Mutations of a nanobody modelled against a YlbF family regulator

Target, a YlbF family regulator from Pelotomaculum: MSEAILNKARELGLELSNSKEFQNVREAEMRMMQNPEAQSILQEFYSLQHALQSMQAQGLPLSESQQIEFADCQKRMFNNPYINNFFQAQEKFETILDQVNKIISDFIGIGGGCGSEDECHPGHDCGCGCS

Starting nanobody, with residues numbered sequentially along the chain: QVQLVESGGGSVQAGGSLRLSCAASGQTYIIRVVGWFRQAPGKEREGVAALDINYGLLYYADSVKGRFTVSLDNAKNTVYLQMNSLKPEDTALYYCAALSRNTRKALEEEKYRYWGQGTQVTVSA

Modelled complex:
């Protein structure tokens, strides 16, 4: 296996871990875990989620009131500024990971390296994943 | 690489029910969010419902809240869309889609990378 490729992967990992976007995720998570209201909402949400998963595993139907209770808890979770900031930070960081994967794919041709549009079969095969 | 196959479409009278299935295969462990989208004739495709597998978050369009339910069967790598109290305006080609990262904008189709070919749902008056 090429040590040069692995060294570049290690350098990329270090850059990602030191990135503003990753540091924002870590900071947002820390602030969320330090906030009692955010912790309380998260505990309630995961307790409800566990209960719903247990009912589904037993083949029991979810009542409309249970669906409403879960939706209301999820709404409170997204309205909490600490939890909201954490999810926003995660979304931005995962966008960066997407962009990294796209760059790699573009260079090695997996994601869309079918050649130019003129080389695609007209009318039928141009939708084959050359994007 | 993820492949998605929808099933369960068909014709039903208004007020009826259908359950759509989205079976995932390939590298299913990378899937974070599964969404259901629909496109009625002459209209733009719109998000209907979505499930964040890792955090258990649920998303529903206002037009389907209380009528549609999304759920997951981990053992079968299958996500379901239970559609109750169907209306003629629910008639559309329904698509399953998957995303390998978390998002709070789970009903926005531009976030999704993997798509099924669709299953037709027709609701007659």
């Amino acid at each position: 296996m090429s040590e040069a490729i692995l060294n570049k992967a290690r350098e990329l990992g270090l850059e990602l871990s030191n990135s503003k976007e990753f540091q924002n995720v870590r900071e947002a998570e820390m602030r969320m875990m330090q906030n009692p209201e955010a912790q309380s909402i998260l505990q309630e949400f995961y307790s409800l989620q566990h209960a719903l998963q247990s009912m589904q595993a037993q083949g029991l139907p979810l009542s409309e009131s249970q669906q409403i209770e879960f939706a209301d808890c999820q709404k409170r979770m997204f309205n909490n500024p600490y939890i909201n900031n954490f999810f926003q930070a995660q979304e931005k960081f995962e966008t960066i990971l997407d962009q990294v994967n796209k760059i790699i794919s573009d260079f090695i041709g997996i994601g869309g390296g079918c050649g130019s549009e003129d080389e695609c079969h007209p009318g039928h095969d141009c939708g084959c994943g050359c994007s | 690489q993820v492949q998605l196959v929808e099933s369960g479409g068909g014709s039903v009278q208004a007020g009826g029910s259908l359950r759509l299935s989205c079976a995932a295969s390939g590298q299913t462990y990378i899937i974070r969010v599964v969404g259901w989208f629909r496109q009625a004739p002459g209209k733009e495709r719109e998000g209907v419902a979505a499930l964040d597998i890792n955090y258990g978050l649920l998303y529903y369009a206002d037009s389907v809240k209380g009528r549609f339910t999304v759920s997951l069967d981990n053992a079968k790598n299958t996500v379901y869309l239970q559609m109750n109290s169907l209306k003629p305006e629910d008639t559309a080609l329904y698509y399953c889609a998957a995303l390998s990262r978390n998002t709070r904008k789970a009903l926005e189709e531009e976030k999704y990378r993997y798509w099924g070919q669709g299953t037709q749902v027709t609701v007659s008056a």

All structures and effects described here came from computational prediction, and none was measured.

1. Tyrosine 55 in CDR2 was mutated to phenylalanine. The starting nanobody had no reliable modelled placement, so no contacts could be assigned to Tyr55. Predicted binding was reduced. The variant could not be placed reliably either, leaving the cost of removing the hydroxyl unexplained.

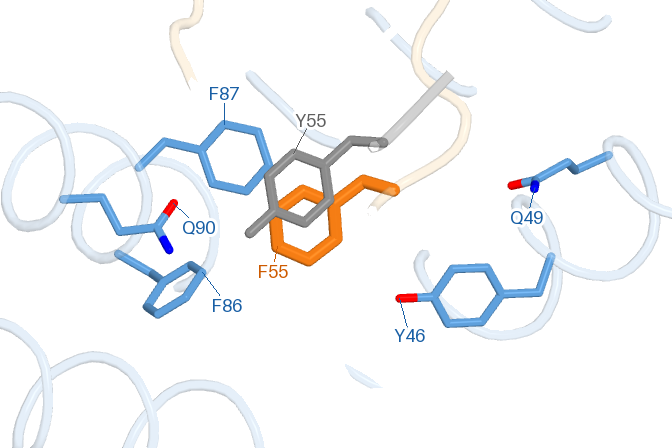
Tyrosine 55 to phenylalanine near target Gln49, Phe86, Phe87 and Gln90, with the old side chain gray, the new one orange and target residues blue. In every panel, a dashed line is a polar contact in that particular model; the text follows the consensus of the predictions, so the two can differ.

2. Leucine 57 in CDR2, also without assignable contacts, was changed to aspartate. Computed binding went down. The complex remained uncertain, so any penalty for putting a charge in place of a hydrophobic side chain could not be traced to a target residue.

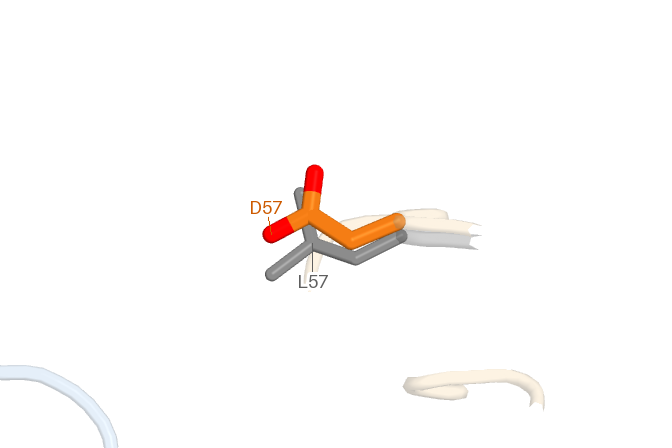
Leucine 57 to aspartate, with the old binder overlaid on the new pose and no target residue near enough to draw.

3. Leucine 57, its partners still undefined, was mutated to valine. This was predicted to weaken binding, and again no dependable pose emerged. Valine is hydrophobic but shorter and branched nearer the backbone, so leucine's reach or shape may have mattered. The starting sequence remained the parent.

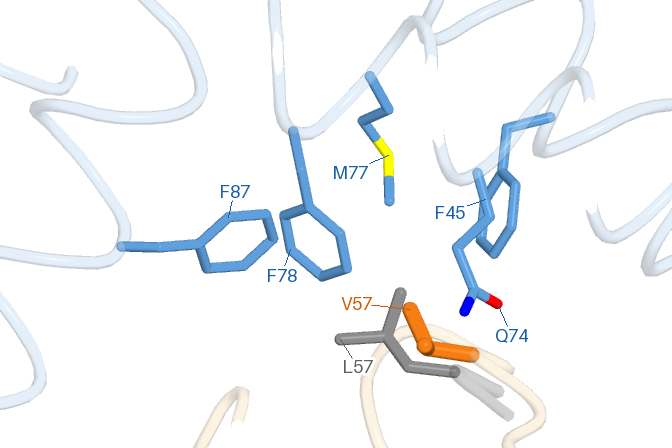
Leucine 57 to valine, shown with target Phe45, Gln74, Met77, Phe78 and Phe87.

4. Leucine 58 in CDR2, for which no contacts could be established, was changed to glutamine. Predicted binding improved, and the nanobody now had a credible placement. Gln58 packed against target Phe70 and made a backbone hydrogen bond with target Gln74. Its long side chain and polar tip may have suited this mixed aromatic and polar patch. The variant became the parent sequence.

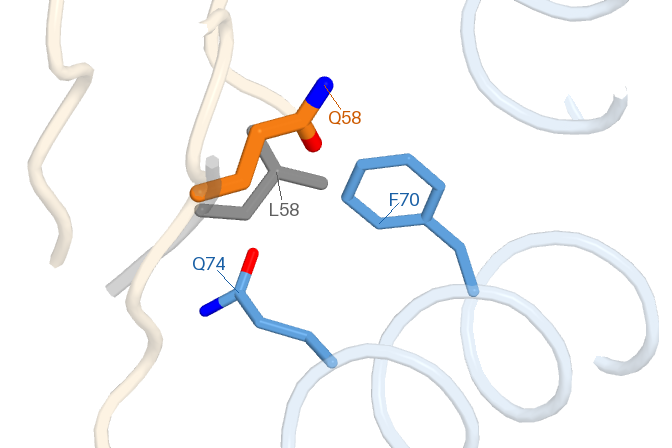
Leucine 58 to glutamine beside target Phe70 and Gln74.

5. Arginine 104 in CDR3 was mutated to glycine. On the target, the arginine had packed against Phe78, hydrogen-bonded to Asn84 and formed a salt bridge with Glu91. The modelled interface deteriorated, and the placement became uncertain again. Removing a side chain that supplied both packing and polar bonds probably deprived the loop of an anchor. Arg104 was retained.

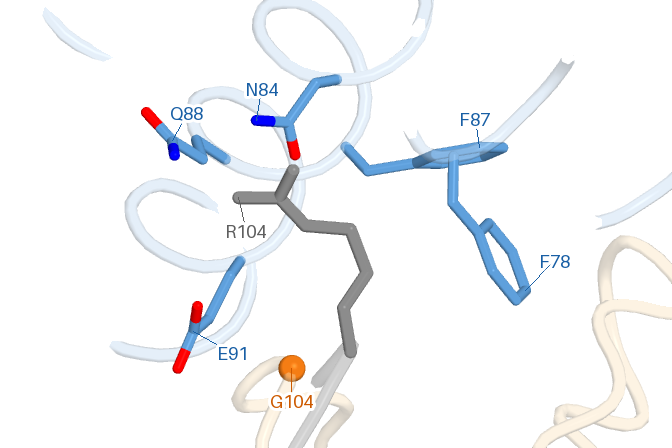
Arginine 104 to glycine, shown with target Phe78, Asn84 and Glu91.

6. Threonine 103 in CDR3, which only grazed target Glu91, was changed to serine. Predicted binding was essentially unchanged. Serine made the same marginal contact, suggesting that the threonine methyl group contributed little at this stage. The parent sequence was kept.

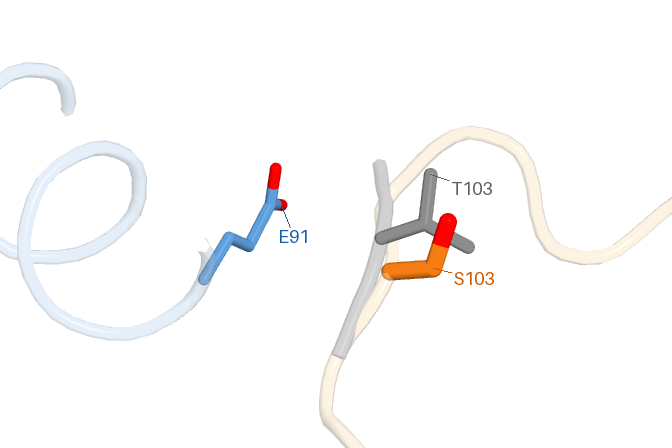
Threonine 103 to serine next to target Glu91.

7. Glutamate 110 in CDR3 was mutated to leucine. The glutamate had made slight contact with Glu117 in the target's C-terminal tail. Computed binding stayed about level. The pose shifted, and leucine brushed target Asp125 instead. Neither residue engaged the tail closely, which may explain why losing the charge mattered little. The mutation was not adopted.

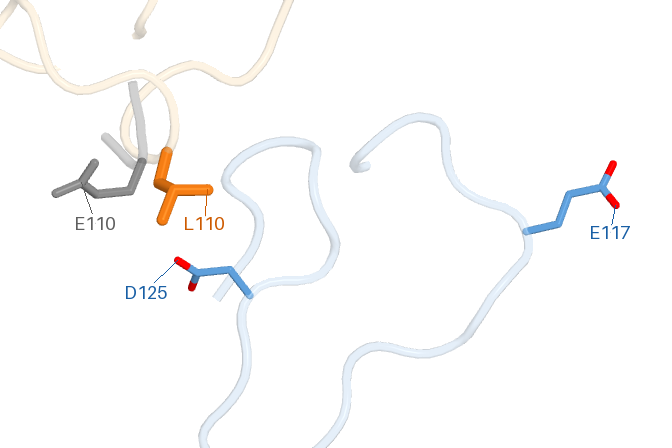
Glutamate 110 to leucine, shown with target Glu117 and Asp125.

8. Arginine 104, which contacted target Phe78, Asn84 and Glu91, was changed to tyrosine. The mutation was predicted to weaken binding, and the complex lost its reliable pose. A rigid, neutral ring presumably could not reproduce arginine's combination of flexible reach and polar bonding. The parent sequence stood.

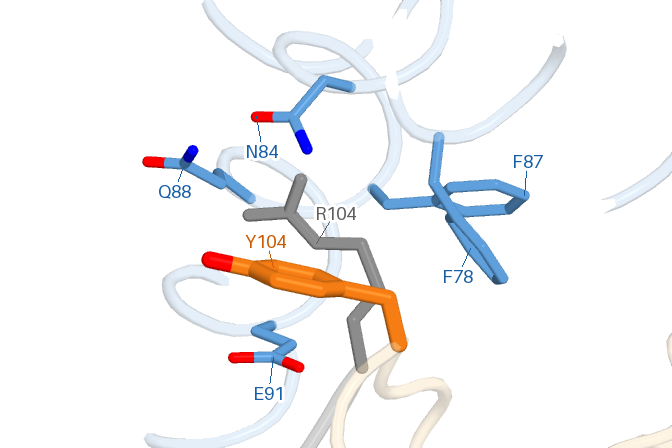
Arginine 104 to tyrosine near target Phe78, Asn84, Phe87 and Glu91.

9. Asparagine 102 in CDR3 was mutated to threonine. The asparagine had lain loosely against target Phe87, Gln90, Glu91 and Glu94. Predicted binding improved greatly. In a shifted pose, Thr102 packed against Gln90, Glu91 and Glu94 and made a backbone hydrogen bond with Glu94. Binder Arg104 also gained packing against target Phe87, and binder Arg113 against target Lys102. The compact, branched threonine probably let the loop sit closer to this helix. This variant became the parent sequence.

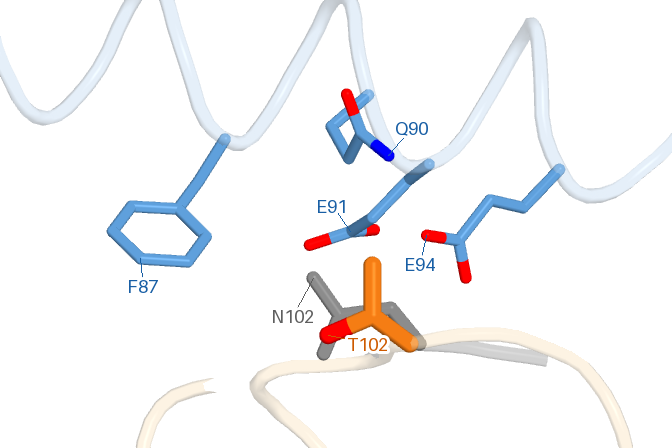
Asparagine 102 to threonine, shown with target Phe87, Gln90, Glu91 and Glu94.

10. Asparagine 54 in CDR2, which had no consistent target contact, was changed to lysine. Predicted binding hardly moved. Lysine just reached target Gln90 and Glu94 without forming a salt bridge, while the pose shifted and binder Arg104 lost its packing on target Phe87. Merely bringing a positive charge near the glutamate seemed insufficient, and Asn54 was kept.

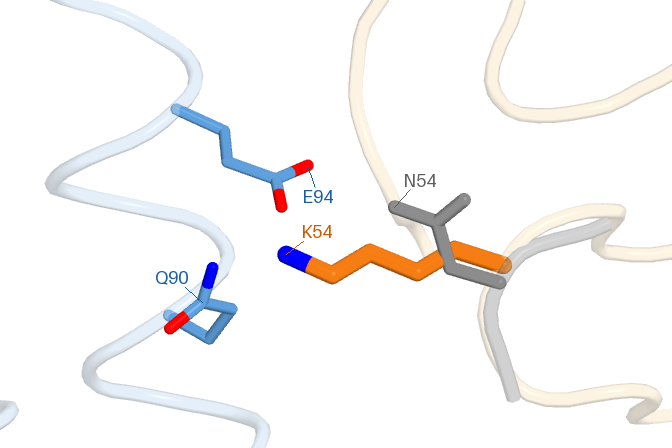
Asparagine 54 to lysine near target Gln90 and Glu94.

11. Threonine 103, still only skimming target Glu91, was mutated to asparagine. Computed binding went down. Asparagine made similarly slight contact, but neighbouring Thr102 lost its packing against target Gln90 and Glu94. That residue gained a hydrogen bond to Glu94, and a like-charge approach between binder Arg113 and target Lys102 disappeared, evidently without compensating. Unlike serine, the larger amide may have disturbed the seating of the loop. Thr103 was retained.

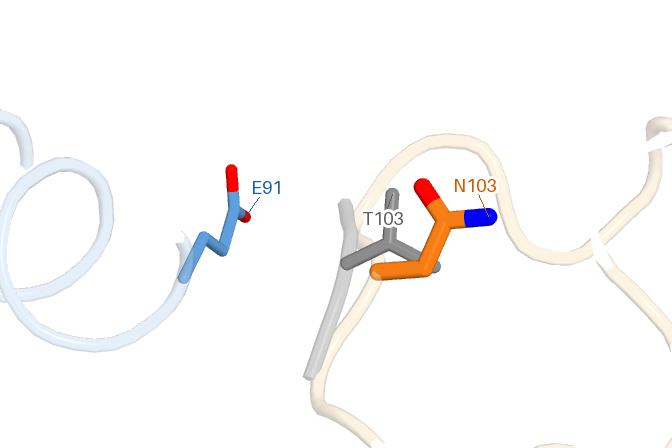
Threonine 103 to asparagine beside target Glu91.

12. Arginine 104 was changed to tyrosine in the parent carrying Thr102. Here the arginine packed against target Phe78 and Phe87, hydrogen-bonded to Asn84, and met Glu91 through a salt bridge and a backbone hydrogen bond. The modelled interface deteriorated sharply, and no trustworthy pose remained. The loss exceeded that in variant 8, perhaps because arginine now supported more of the interface. The mutation was discarded.

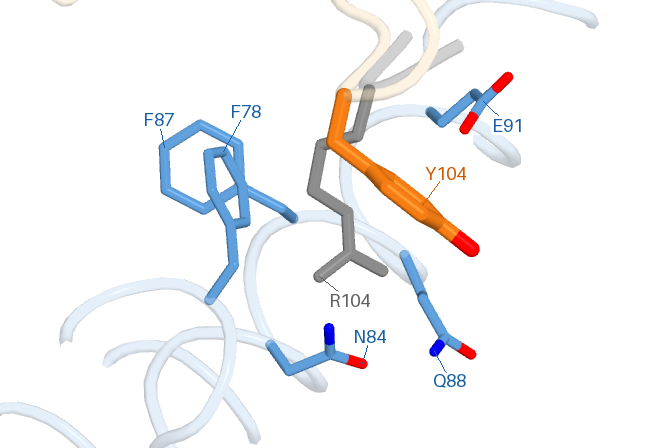
Arginine 104 to tyrosine, shown with target Phe78, Asn84, Phe87, Gln88 and Glu91.

13. Serine 100 in CDR3, which hydrogen-bonded to target Asp98, was mutated to glycine. This was predicted to strengthen binding. Glycine made only light contact with target Glu94 and Asp98, but binder Thr103 gained a hydrogen bond to target Glu91. Binder Arg104 lost its salt bridge with Glu91 and its packing on target Phe87. These exchanges did not clearly explain the gain, although glycine's backbone freedom may have let the loop settle more favorably. The mutation was carried forward.

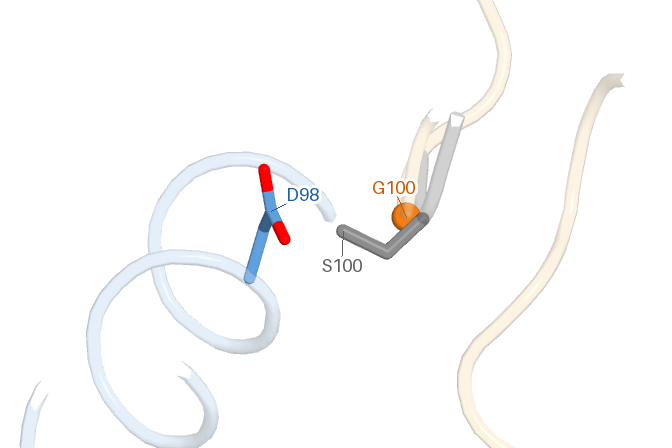
Serine 100 to glycine next to target Asp98.

14. Arginine 101 in CDR3 was changed to tyrosine. On the target, the arginine had packed against Glu94 and Thr95, hydrogen-bonded to Thr95 and formed a salt bridge with Asp98. Computed binding went up. Tyrosine gave up those polar bonds but lay against Glu91, Glu94, Thr95 and Asp98, and binder Thr103 gained packing on Glu91. Broad ring contact along the helix apparently outweighed a salt bridge, which often contributes little when exposed to water. The variant became the parent sequence.

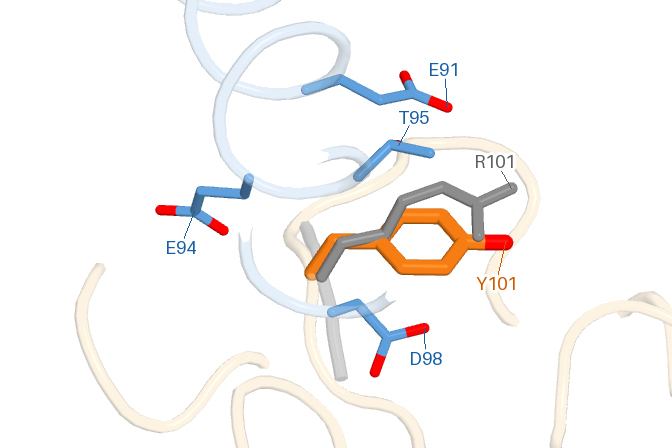
Arginine 101 to tyrosine, shown with target Glu91, Glu94, Thr95 and Asp98.

15. Tyrosine 55 in CDR2 was mutated to asparagine. The tyrosine had packed against target Phe86, Phe87 and Gln90, with a hydrogen bond to Gln90 and a backbone hydrogen bond with Gln49. Predicted binding was greatly reduced. Asparagine only grazed target Phe45, Gln49 and Phe87, and a new salt bridge between binder Arg32 and target Glu94 did not offset the loss. Together with the phenylalanine result, this suggested that both ring and hydroxyl mattered. Tyr55 was kept.

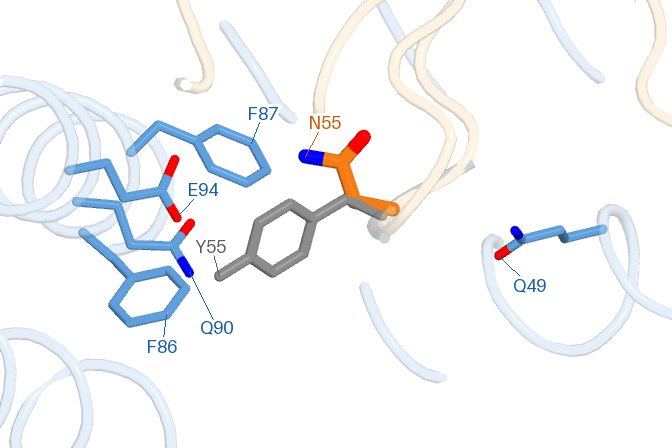
Tyrosine 55 to asparagine near target Gln49, Phe86, Phe87 and Gln90.

16. Arginine 104, now packing on target Phe78 and hydrogen-bonding to Asn84, was changed to isoleucine. The modelled interface deteriorated. Isoleucine packed against target Phe78 and Phe87 but could not bond to Asn84. Binder Gly56, Tyr59 and Lys111 gained contacts with target Gln49, Phe78 and Glu91, respectively, whereas binder Tyr55, Thr102 and Arg113 lost packing on target Gln90, Glu91 and Lys102. As with glycine and tyrosine, the result suggested a need for arginine's long reach and polar tip. The parent sequence was retained.

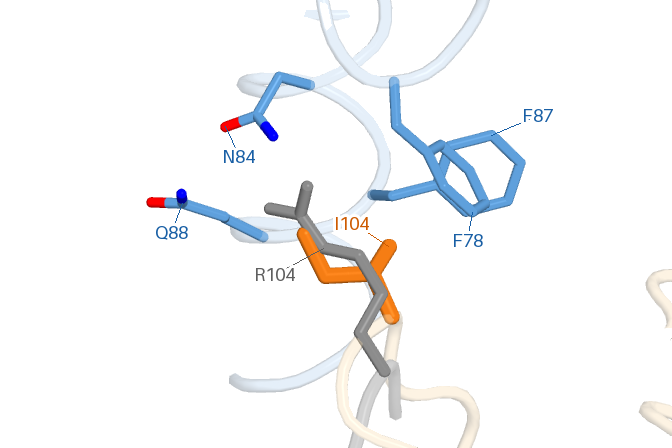
Arginine 104 to isoleucine, shown with target Phe78, Asn84, Phe87 and Gln88.

17. Tyrosine 114 in CDR3, which lacked any persistent target contact, was mutated to histidine. Predicted binding was about the same. Histidine also made no lasting contact, consistent with a position outside the interface, and it was not adopted.

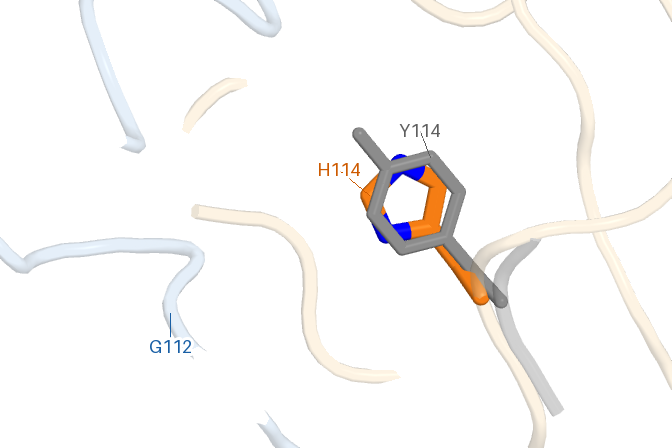
Tyrosine 114 to histidine, shown with target Gly112.

The best design was variant 14, combining leucine 58 to glutamine, serine 100 to glycine, arginine 101 to tyrosine and asparagine 102 to threonine. Its predicted binding was far better than that of the starting nanobody, and its interface was modelled with confidence.

Final sequence: QVQLVESGGGSVQAGGSLRLSCAASGQTYIIRVVGWFRQAPGKEREGVAALDINYGLQYYADSVKGRFTVSLDNAKNTVYLQMNSLKPEDTALYYCAALGYTTRKALEEEKYRYWGQGTQVTVSA

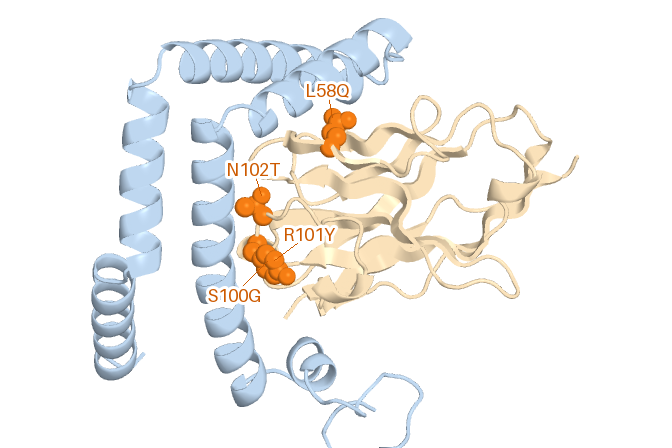
The final complex, with the target pale blue, the binder pale orange and side chains differing from the start as orange spheres.

The predictions favored a binder that covered two adjoining helical surfaces. On the phenylalanine-rich surface, binder Tyr55 supplied a ring against target Phe86 and Phe87 and a hydrogen bond to Gln90. Binder Leu57 provided hydrophobic packing against target Phe45, Phe78 and Phe87, while the polar Gln58 met Phe70 and Gln74. Binder position 104 favored arginine, which both packed on target Phe78 and bonded to Asn84.

Along the acidic face formed by target Glu91, Glu94 and Asp98, the predictions favored close packing over simple charge matching. This meant a flexible glycine at binder position 100, an aromatic tyrosine at 101, a compact threonine at 102 and a small hydroxyl-bearing residue at 103. Binder Arg113 added a salt bridge with target Asp98, although its contribution was not tested. The models argued against removing the ring or hydroxyl of Tyr55, shortening or charging Leu57, placing asparagine at 103, or replacing Arg104. The mutations tried at peripheral binder positions 54, 110 and 114 offered no predicted benefit.